Client: Which surface of the target does this nanobody cover? The target is a HicA family addiction module toxin from Micromonosporaceae.

Target sequence: MRRTDLIKKIHHAAVRAGTTFVLVREGGSHSIFRCGGQCIVVPRHREISEMTARGIMRDLDAVLGKDWWK

Starting nanobody: EVQLVESGGGLVKPGGSLRLSCAASGRTSSSYTMAWFRQAPGKEREFVSAISGSGSTDYADSVKGRFTISRDNAKNSLYLQMNSLRAEDTAVYYCAARKLVIDGDGYYFLDYWGQGTLVTVSS

Here is the predicted structure of the unmutated complex.
């Protein structure tokens, strides 16, 4: 999955949920975001493995709604 | 173009309160997420609080229950009420405005930052 697609997906869902989506810190290999109070770590690679992307999206179920990413 | 100017910093004793203000010039709207960050000497800048255009709030665990973020869209202003201040809260506090812009298949953030206001918590 492209990193840009993952970030756009989260952004659109946060807008629909009326919650915050904030870049907290850029690290050397990862970006740290907060979405609705949930801290998530996103790799800085152009392509993110499907397992990693799915894990990040599932971590946001509580904030963005169950199965929001489907 | 947006310019952000913080005010309200100063010296306060532990347990005291301070209210920070951030005046925005130029066009800000409910589409911007507004936030406070802080940077203590020798440390990286850290997230403090954010508020969405719809009023939903987020707080770092270290400030939750003590700090309150608010915004006044009519006055184009952002506020941070800081209660029960501790020495660990000593930092330069920065106001930020952020908007994600979708550009074809990509995106970019429009980020605006203030110059900062110093808060010193000391006995």
């Amino acid at each position: 999955m492209r990193r840009t697609d993952l970030i756009k997906k989260i952004h659109h869902a946060a807008v629909r949920a009326g919650t915050t989506f904030v870049l907290v810190r850029e690290g050397g290999s990862h970006s740290i975001f907060r979405c609705g109070g949930q801290c998530i770590v996103v790799p800085r690679h152009r392509e993110i493995s499907e397992m990693t992307a799915r894990g990040i999206m599932r971590d946001l179920d509580a904030v963005l709604g169950k199965d929001w990413w489907k | 173009e947006v310019q952000l100017v913080e005010s309200g910093g100063g010296l306060v004793k532990p347990g005291g309160s301070l209210r920070l203000s951030c005046a925005a010039s130029g066009r800000t709207s409910s589409s911007y997420t507004m936030a406070w960050f802080r940077q203590a000497p020798g440390k990286e800048r850290e997230f403090v609080s954010a508020i969405s255009g719809s009023g939903s709030t987020d707080y770092a665990d270290s400030v939750k229950g003590r700090f309150t973020i608010s915004r006044d869209n009519a006055k184009n202003s952002l506020y941070l009420q800081m209660n029960s201040l501790r020495a660990e809260d000593t930092a330069v506090y920065y106001c930020a405005a952020r908007k994600l812009v979708i550009d074809g298949d990509g995106y970019y953030f429009l980020d605006y930052w203030g110059q900062g206001t110093l808060v010193t918590v000391s006995s």

Consultant: It covers a target helix from Thr4 to Val15, the loop from Gly18 to Thr20, and strands carrying Phe21 to Arg25, Phe33 and Arg34. Nanobody numbering is sequential too, with no antibody scheme. The structures and binding effects here, however believable, are computed rather than measured.

Client: What does aspartate 111 to asparagine do?

Consultant: The binder's Asp111, in CDR3, has no stable contact with the target. Predicted binding is essentially unchanged. Asn111 finds no partner either, which probably explains the indifference. The starting sequence remains the working design.

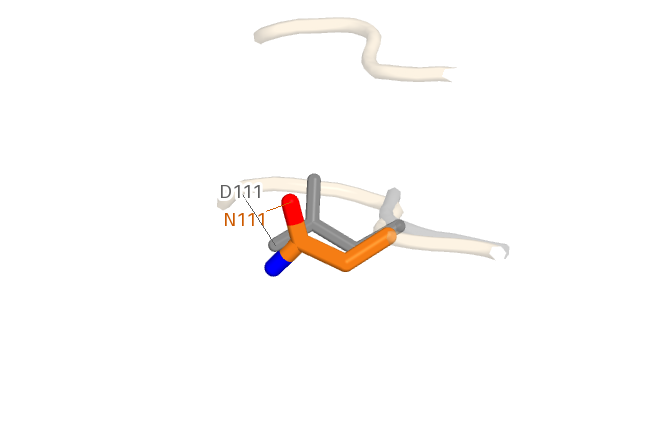
Aspartate 111 to asparagine, with no target residue near enough to draw; close-ups show the old side chain gray, the new one orange and target residues blue. Here and below, any dashes link polar atoms that lie close in one sampled model; the text follows the consensus of the predictions, so the two can differ.

Client: And tyrosine 59 to histidine with aspartate 105 to serine?

Consultant: Both hydrogen-bond through their backbones, Tyr59 in CDR2 to target Arg34 and Asp105 in CDR3 to target Lys8. The pair is predicted to diminish binding sharply. No reliable pose emerges. Backbone bonds could survive either substitution, so altered loop shape is a possible cause.

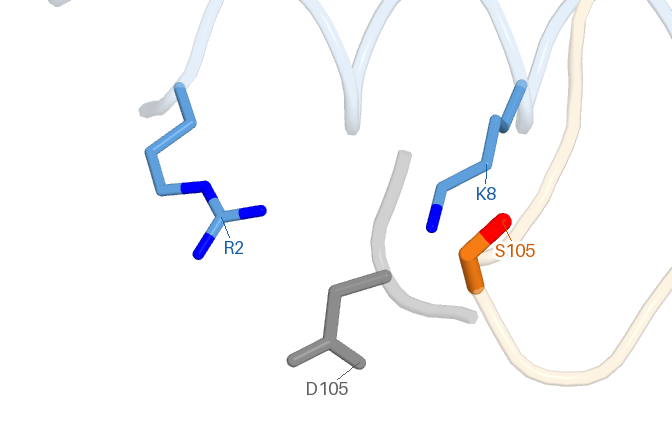
Aspartate 105 to serine, overlaid on the earlier pose, with target Arg2 and Lys8.

Client: What about aspartate 58 to tryptophan plus leucine 100 to threonine?

Consultant: Asp58 in CDR2 forms a salt bridge with target Arg34, and Leu100 in CDR3 rests against target His11. This mutant is expected to be a much weaker binder. Its placement is uncertain, and the lost charge, the added bulk or the shrunken hydrophobic contact could each be responsible.

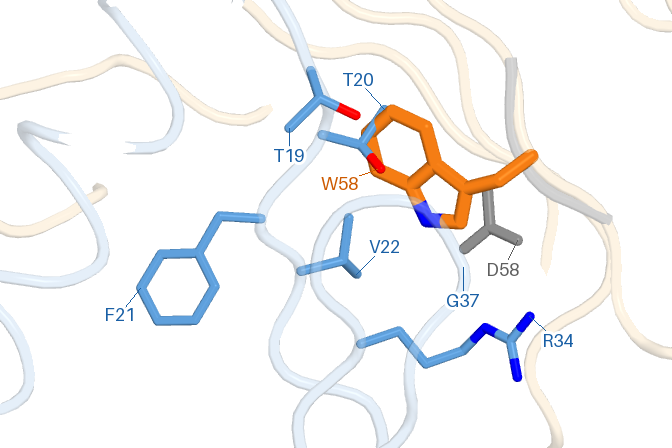
Aspartate 58 to tryptophan, overlaid on the earlier pose, near target Thr20, Val22 and Arg34.

Client: How does alanine 50 to threonine fare?

Consultant: Ala50 in CDR2 just grazes target Thr20 and Val22. The substitution is predicted to diminish binding greatly. There is no dependable structure, but a branched side chain may not fit where a methyl group lets the target's strand come close.

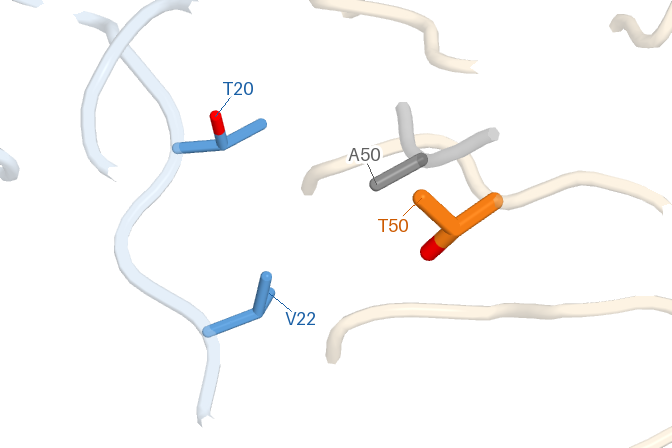
Alanine 50 to threonine beside target Thr20 and Val22.

Client: Suppose we take isoleucine 102 to glutamine and tyrosine 107 to threonine?

Consultant: Both CDR3 residues lean on target Lys8. Tyr107 also covers the target's Thr4 and Ile7 and hydrogen-bonds to its Arg3. The mutant is expected to be a weaker binder. Its contacts are unresolved, though both substitutions plausibly take nonpolar surface away from the helix.

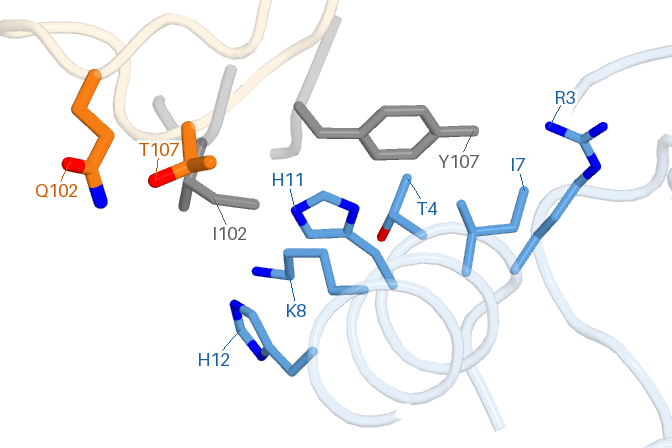
Tyrosine 107 to threonine and isoleucine 102 to glutamine, overlaid on the earlier pose, with target Arg3, Thr4, Ile7 and Lys8.

Client: And serine 52 to arginine with aspartate 58 to serine?

Consultant: Ser52 in CDR2 hydrogen-bonds to the target's Gly18 backbone and touches its Thr20, while Asp58 pairs with target Arg34. Together the substitutions are predicted to diminish binding severely. No trustworthy pose results. Arginine may crowd the target loop, and serine cannot make a salt bridge, but their effects cannot be separated.

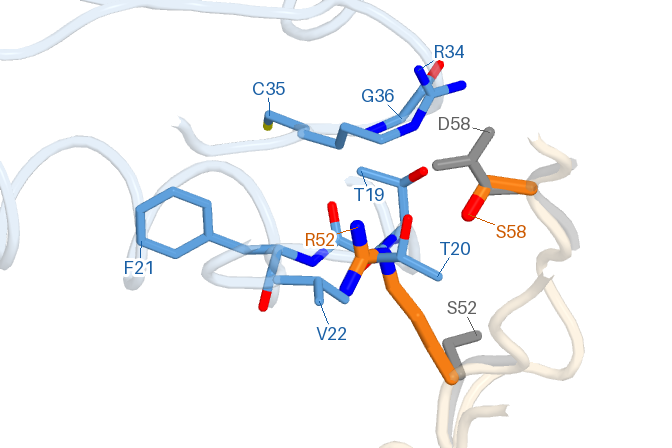
Serine 52 to arginine and aspartate 58 to serine, overlaid on the earlier pose, near target Thr19, Thr20 and Arg34.

Client: What comes of threonine 33 to glutamine with aspartate 58 to glutamate?

Consultant: Thr33 in CDR1 brushes target Val22, and Asp58 bridges to target Arg34. A far weaker binder is expected, with no settled placement. Keeping the negative charge is not enough in this pair; perhaps one or both longer side chains fit poorly.

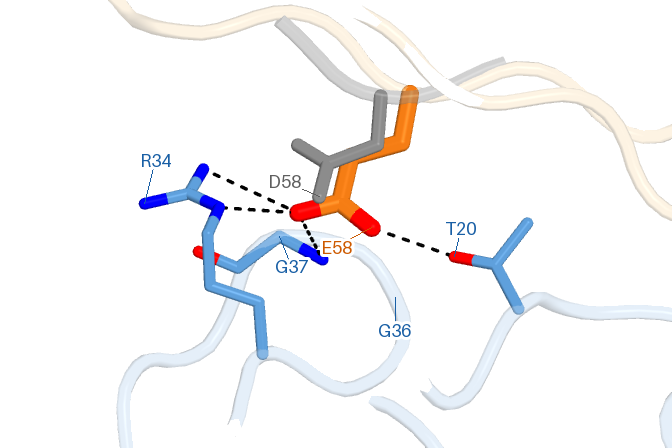
Aspartate 58 to glutamate with target Thr20, Arg34, Gly36 and Gly37.

Client: And aspartate 58 to leucine alone?

Consultant: This replaces only the partner of target Arg34, and it is predicted to diminish binding heavily. The new contacts are unclear. Leucine branches like aspartate but offers neither charge nor hydrogen bonds, suggesting that the polar pairing matters.

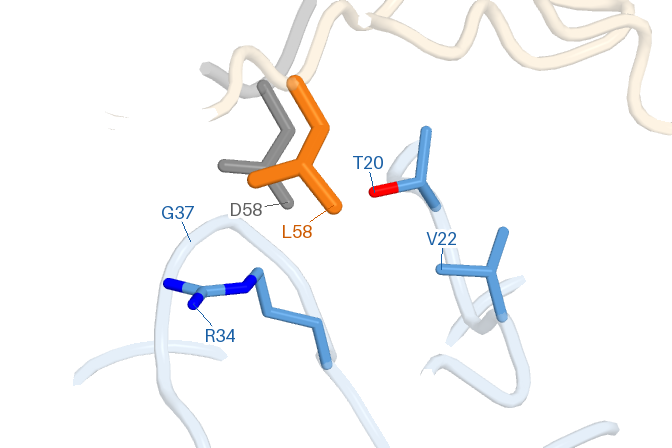
Aspartate 58 to leucine among target Thr20, Val22, Arg34 and Gly37.

Client: What does glycine 104 to tyrosine do?

Consultant: Gly104 in CDR3 makes only glancing contact with target Lys8. The mutant is expected to be a much weaker binder. It has no credible pose, and that faint contact doesn't explain the loss. The loop may need a backbone turn that glycine allows.

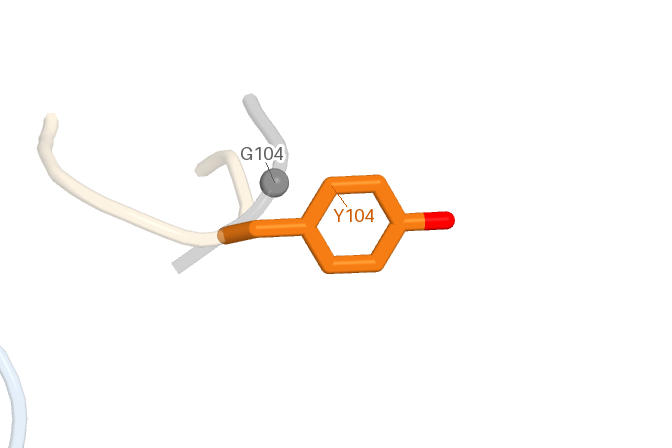
Glycine 104 to tyrosine, overlaid on the earlier pose, with no target residue near enough to draw.

Client: How about tyrosine 107 to phenylalanine?

Consultant: Tyr107 hydrogen-bonds to target Arg3 and lies over target Thr4, Ile7 and Lys8. Predicted binding stays about level, so the working design keeps tyrosine. Phe107 retains the Thr4 and Ile7 contacts, and binder Thr33 now meets target Thr20. The hydroxyl therefore seems dispensable.

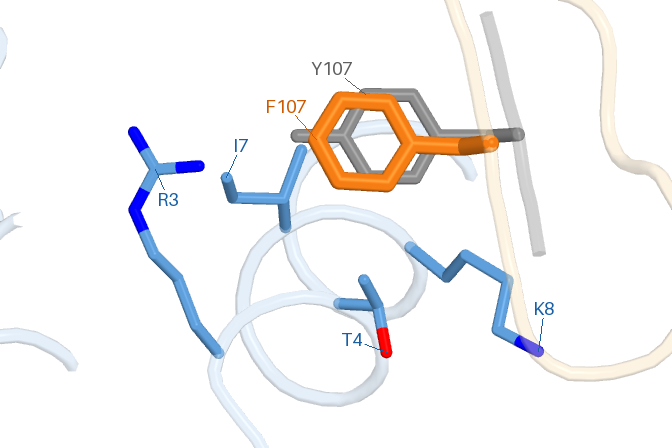
Tyrosine 107 to phenylalanine with target Arg3, Thr4, Ile7 and Lys8.

Client: And isoleucine 51 to valine with serine 52 to glutamate?

Consultant: In CDR2, Ile51 scarcely reaches target Thr20, whereas Ser52 touches it and bonds to the target's Gly18 backbone. The pair is predicted to diminish binding steeply. No pose is convincing. Glutamate may be too long for serine's close approach, although valine could contribute.

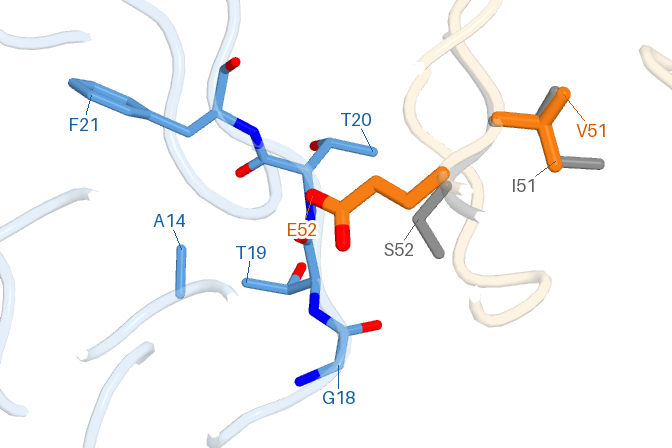
Serine 52 to glutamate and isoleucine 51 to valine, overlaid on the earlier pose, near target Gly18, Thr19 and Thr20.

Client: What about tyrosine 107 to glutamine?

Consultant: Tyr107 spans the target's Thr4, Ile7 and Lys8 and bonds to its Arg3. This mutant is expected to be a far weaker binder, and it cannot be placed reliably. Since phenylalanine is tolerated, the aromatic ring is probably what suits this helix face.

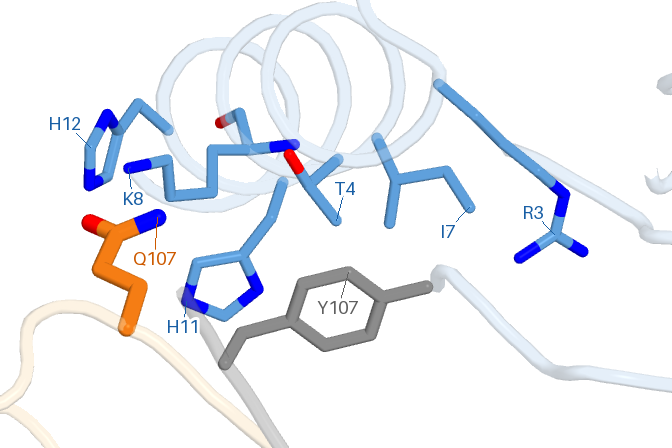
Tyrosine 107 to glutamine, overlaid on the earlier pose, with target Arg3, Thr4, Ile7 and Lys8.

Client: And arginine 98 to serine?

Consultant: Arg98 in CDR3 lies against target Leu23 and hydrogen-bonds to its backbone. The substitution is predicted to boost binding greatly, and this mutant becomes the working design. Ser98 has no persistent target contact, while binder Ser56 gains a hydrogen bond to target Thr19. The contacts alone hardly explain so large a gain. Possibly fitting a long, charged arginine against a hydrophobic strand costs more than its hydrogen bond repays.

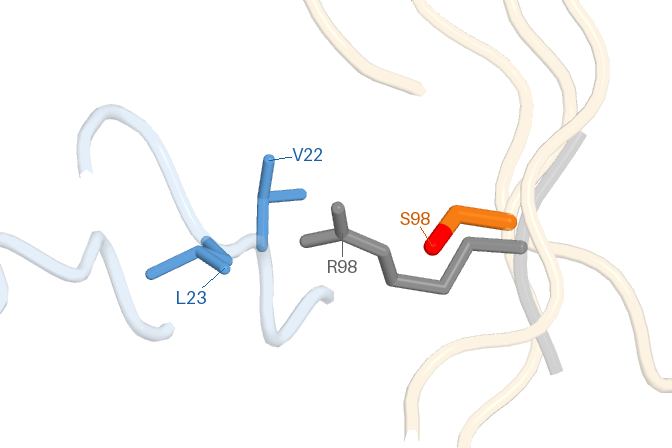
Arginine 98 to serine beside target Val22 and Leu23.

Client: What does phenylalanine 109 to tyrosine do?

Consultant: In the working design, Phe109 of CDR3 sits against target Leu23 and Phe33. Predicted binding is about the same, and the substitution is not kept. Tyr109 holds no steady contact. Binder Thr33 gains a bond to the target's Phe21 backbone, and framework Phe37 reaches target Val22. Meanwhile binder Ser56 loses its bond to target Thr19, and binder Ile102 and Asp105 release target Lys8. These shifts may cancel out.

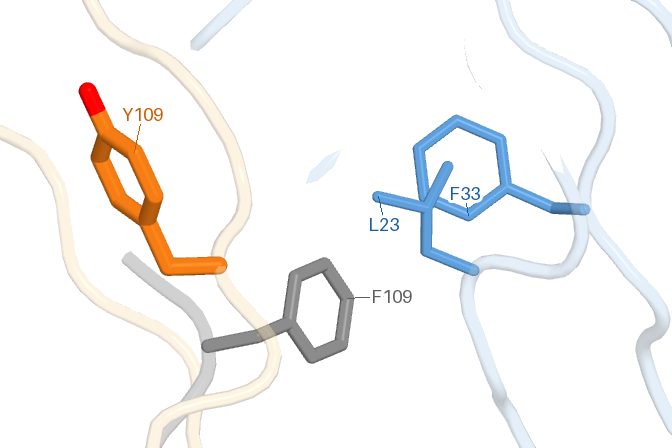
Phenylalanine 109 to tyrosine with target Leu23 and Phe33.

Client: How about serine 52 to glutamine with serine 56 to glutamine?

Consultant: These CDR2 serines hold the target loop: Ser52 bonds to its Gly18 backbone and touches its Thr19 and Thr20, and Ser56 bonds to that same Thr19. A much weaker binder is expected, with no well-defined pose. Every longer replacement for Ser52 fares badly, suggesting tight space, though each comes with a second substitution.

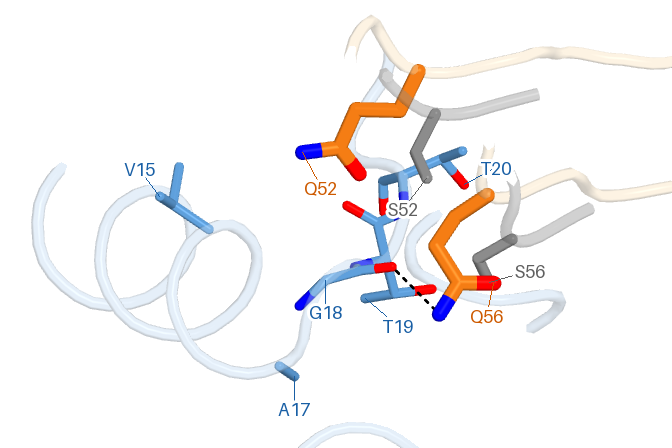
Serine 52 to glutamine and serine 56 to glutamine near target Gly18, Thr19 and Thr20.

Client: And phenylalanine 109 to tyrosine with aspartate 111 to asparagine?

Consultant: Phe109 touches target Leu23 and Phe33, while Asp111 has no regular partner. The pair is predicted to boost binding, and both join Ser98 in the working design. Tyr109 nestles among the target's Ile7, His11, Phe21 and Phe33, hydrogen-bonding to His11 and the Phe21 backbone. Asn111 touches target Leu23 and bonds to its backbone. Elsewhere, the gains and losses largely repeat those of Tyr109 alone.

The substitutions appear to cooperate, since each is neutral singly, albeit with Arg98 still present for Asn111. Unlike aspartate, asparagine can donate a hydrogen bond and is uncharged, so it may secure CDR3 along the strand and let tyrosine settle in.

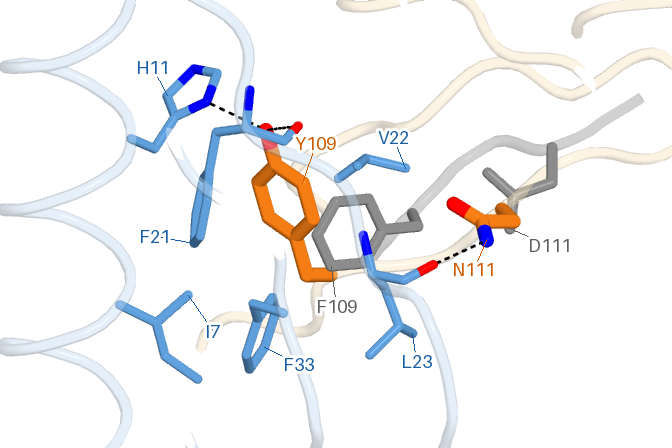
Phenylalanine 109 to tyrosine and aspartate 111 to asparagine with target Ile7, His11, Phe21, Leu23 and Phe33.

Client: What about serine 54 to glutamine with asparagine 111 to isoleucine?

Consultant: Both bond to the target backbone, Ser54 of CDR2 at Gly18 and Asn111 at Leu23. Predicted binding hardly moves, so the working design stands. Gln54 merely touches Gly18, and Ile111 has no lasting contact. Binder Thr33 also lets go of target Phe21, and Ser98 of target Val22. In possible compensation, binder Ser56 regains its bond to target Thr19 and Leu100 reaches target Phe21.

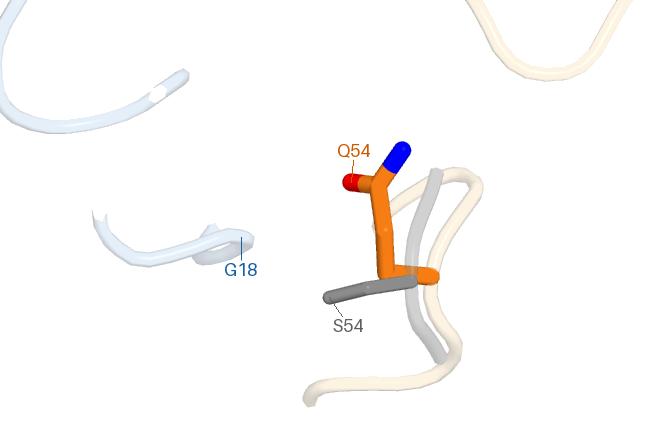
Serine 54 to glutamine beside target Gly18.

Client: And aspartate 58 to asparagine?

Consultant: Asp58 forms its salt bridge with target Arg34 and touches target Gly37. The substitution is predicted to diminish binding and is not kept. Asn58 hydrogen-bonds to the target's Thr20 and Arg34 and meets its Gly36 and Gly37. With shape nearly preserved, the likely cause is lost charge, which neutral hydrogen bonds do not make up for.

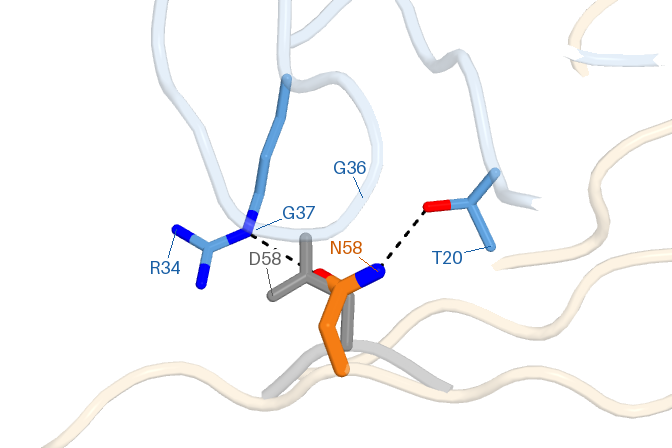
Aspartate 58 to asparagine with target Thr20, Arg34, Gly36 and Gly37.

Client: Which design comes out best overall?

Consultant: The one combining arginine 98 to serine, phenylalanine 109 to tyrosine and aspartate 111 to asparagine. It is expected to be a much stronger binder than the start, and its interface is modelled with confidence.

Final sequence: EVQLVESGGGLVKPGGSLRLSCAASGRTSSSYTMAWFRQAPGKEREFVSAISGSGSTDYADSVKGRFTISRDNAKNSLYLQMNSLRAEDTAVYYCAASKLVIDGDGYYYLNYWGQGTLVTVSS

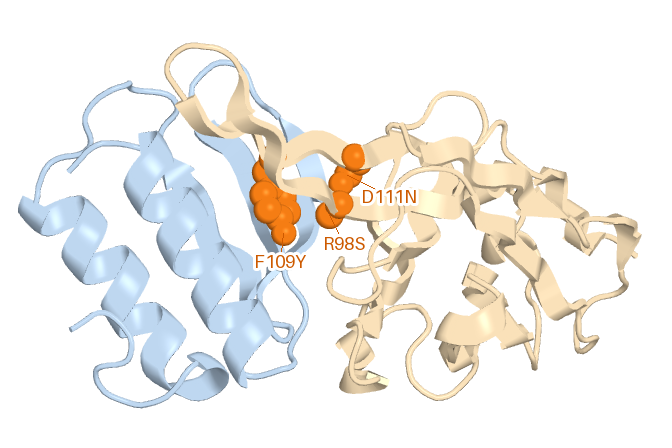
The final complex, target pale blue and binder pale orange, with side chains that differ from the start as orange spheres.

Client: So what does this target want from a binder?

Consultant: The predictions favor aspartate at binder position 58, facing target Arg34, and small CDR2 residues against the target loop: alanine at 50 and probably serine at 52. Framework Phe37 and Phe47 cover target Val22 and Val24, though no mutant tests them. In CDR3, they favor serine over arginine at 98, glycine at 104 and an aromatic ring at 107, which lies on the helix along with Leu100. They also favor Tyr109 between helix and strands, introduced together with Asn111, although isoleucine at 111 is tolerated alongside Gln54.

They argue against removing the charge at 58, adding bulk at 50, 104 or probably 52, and giving up the ring at 107.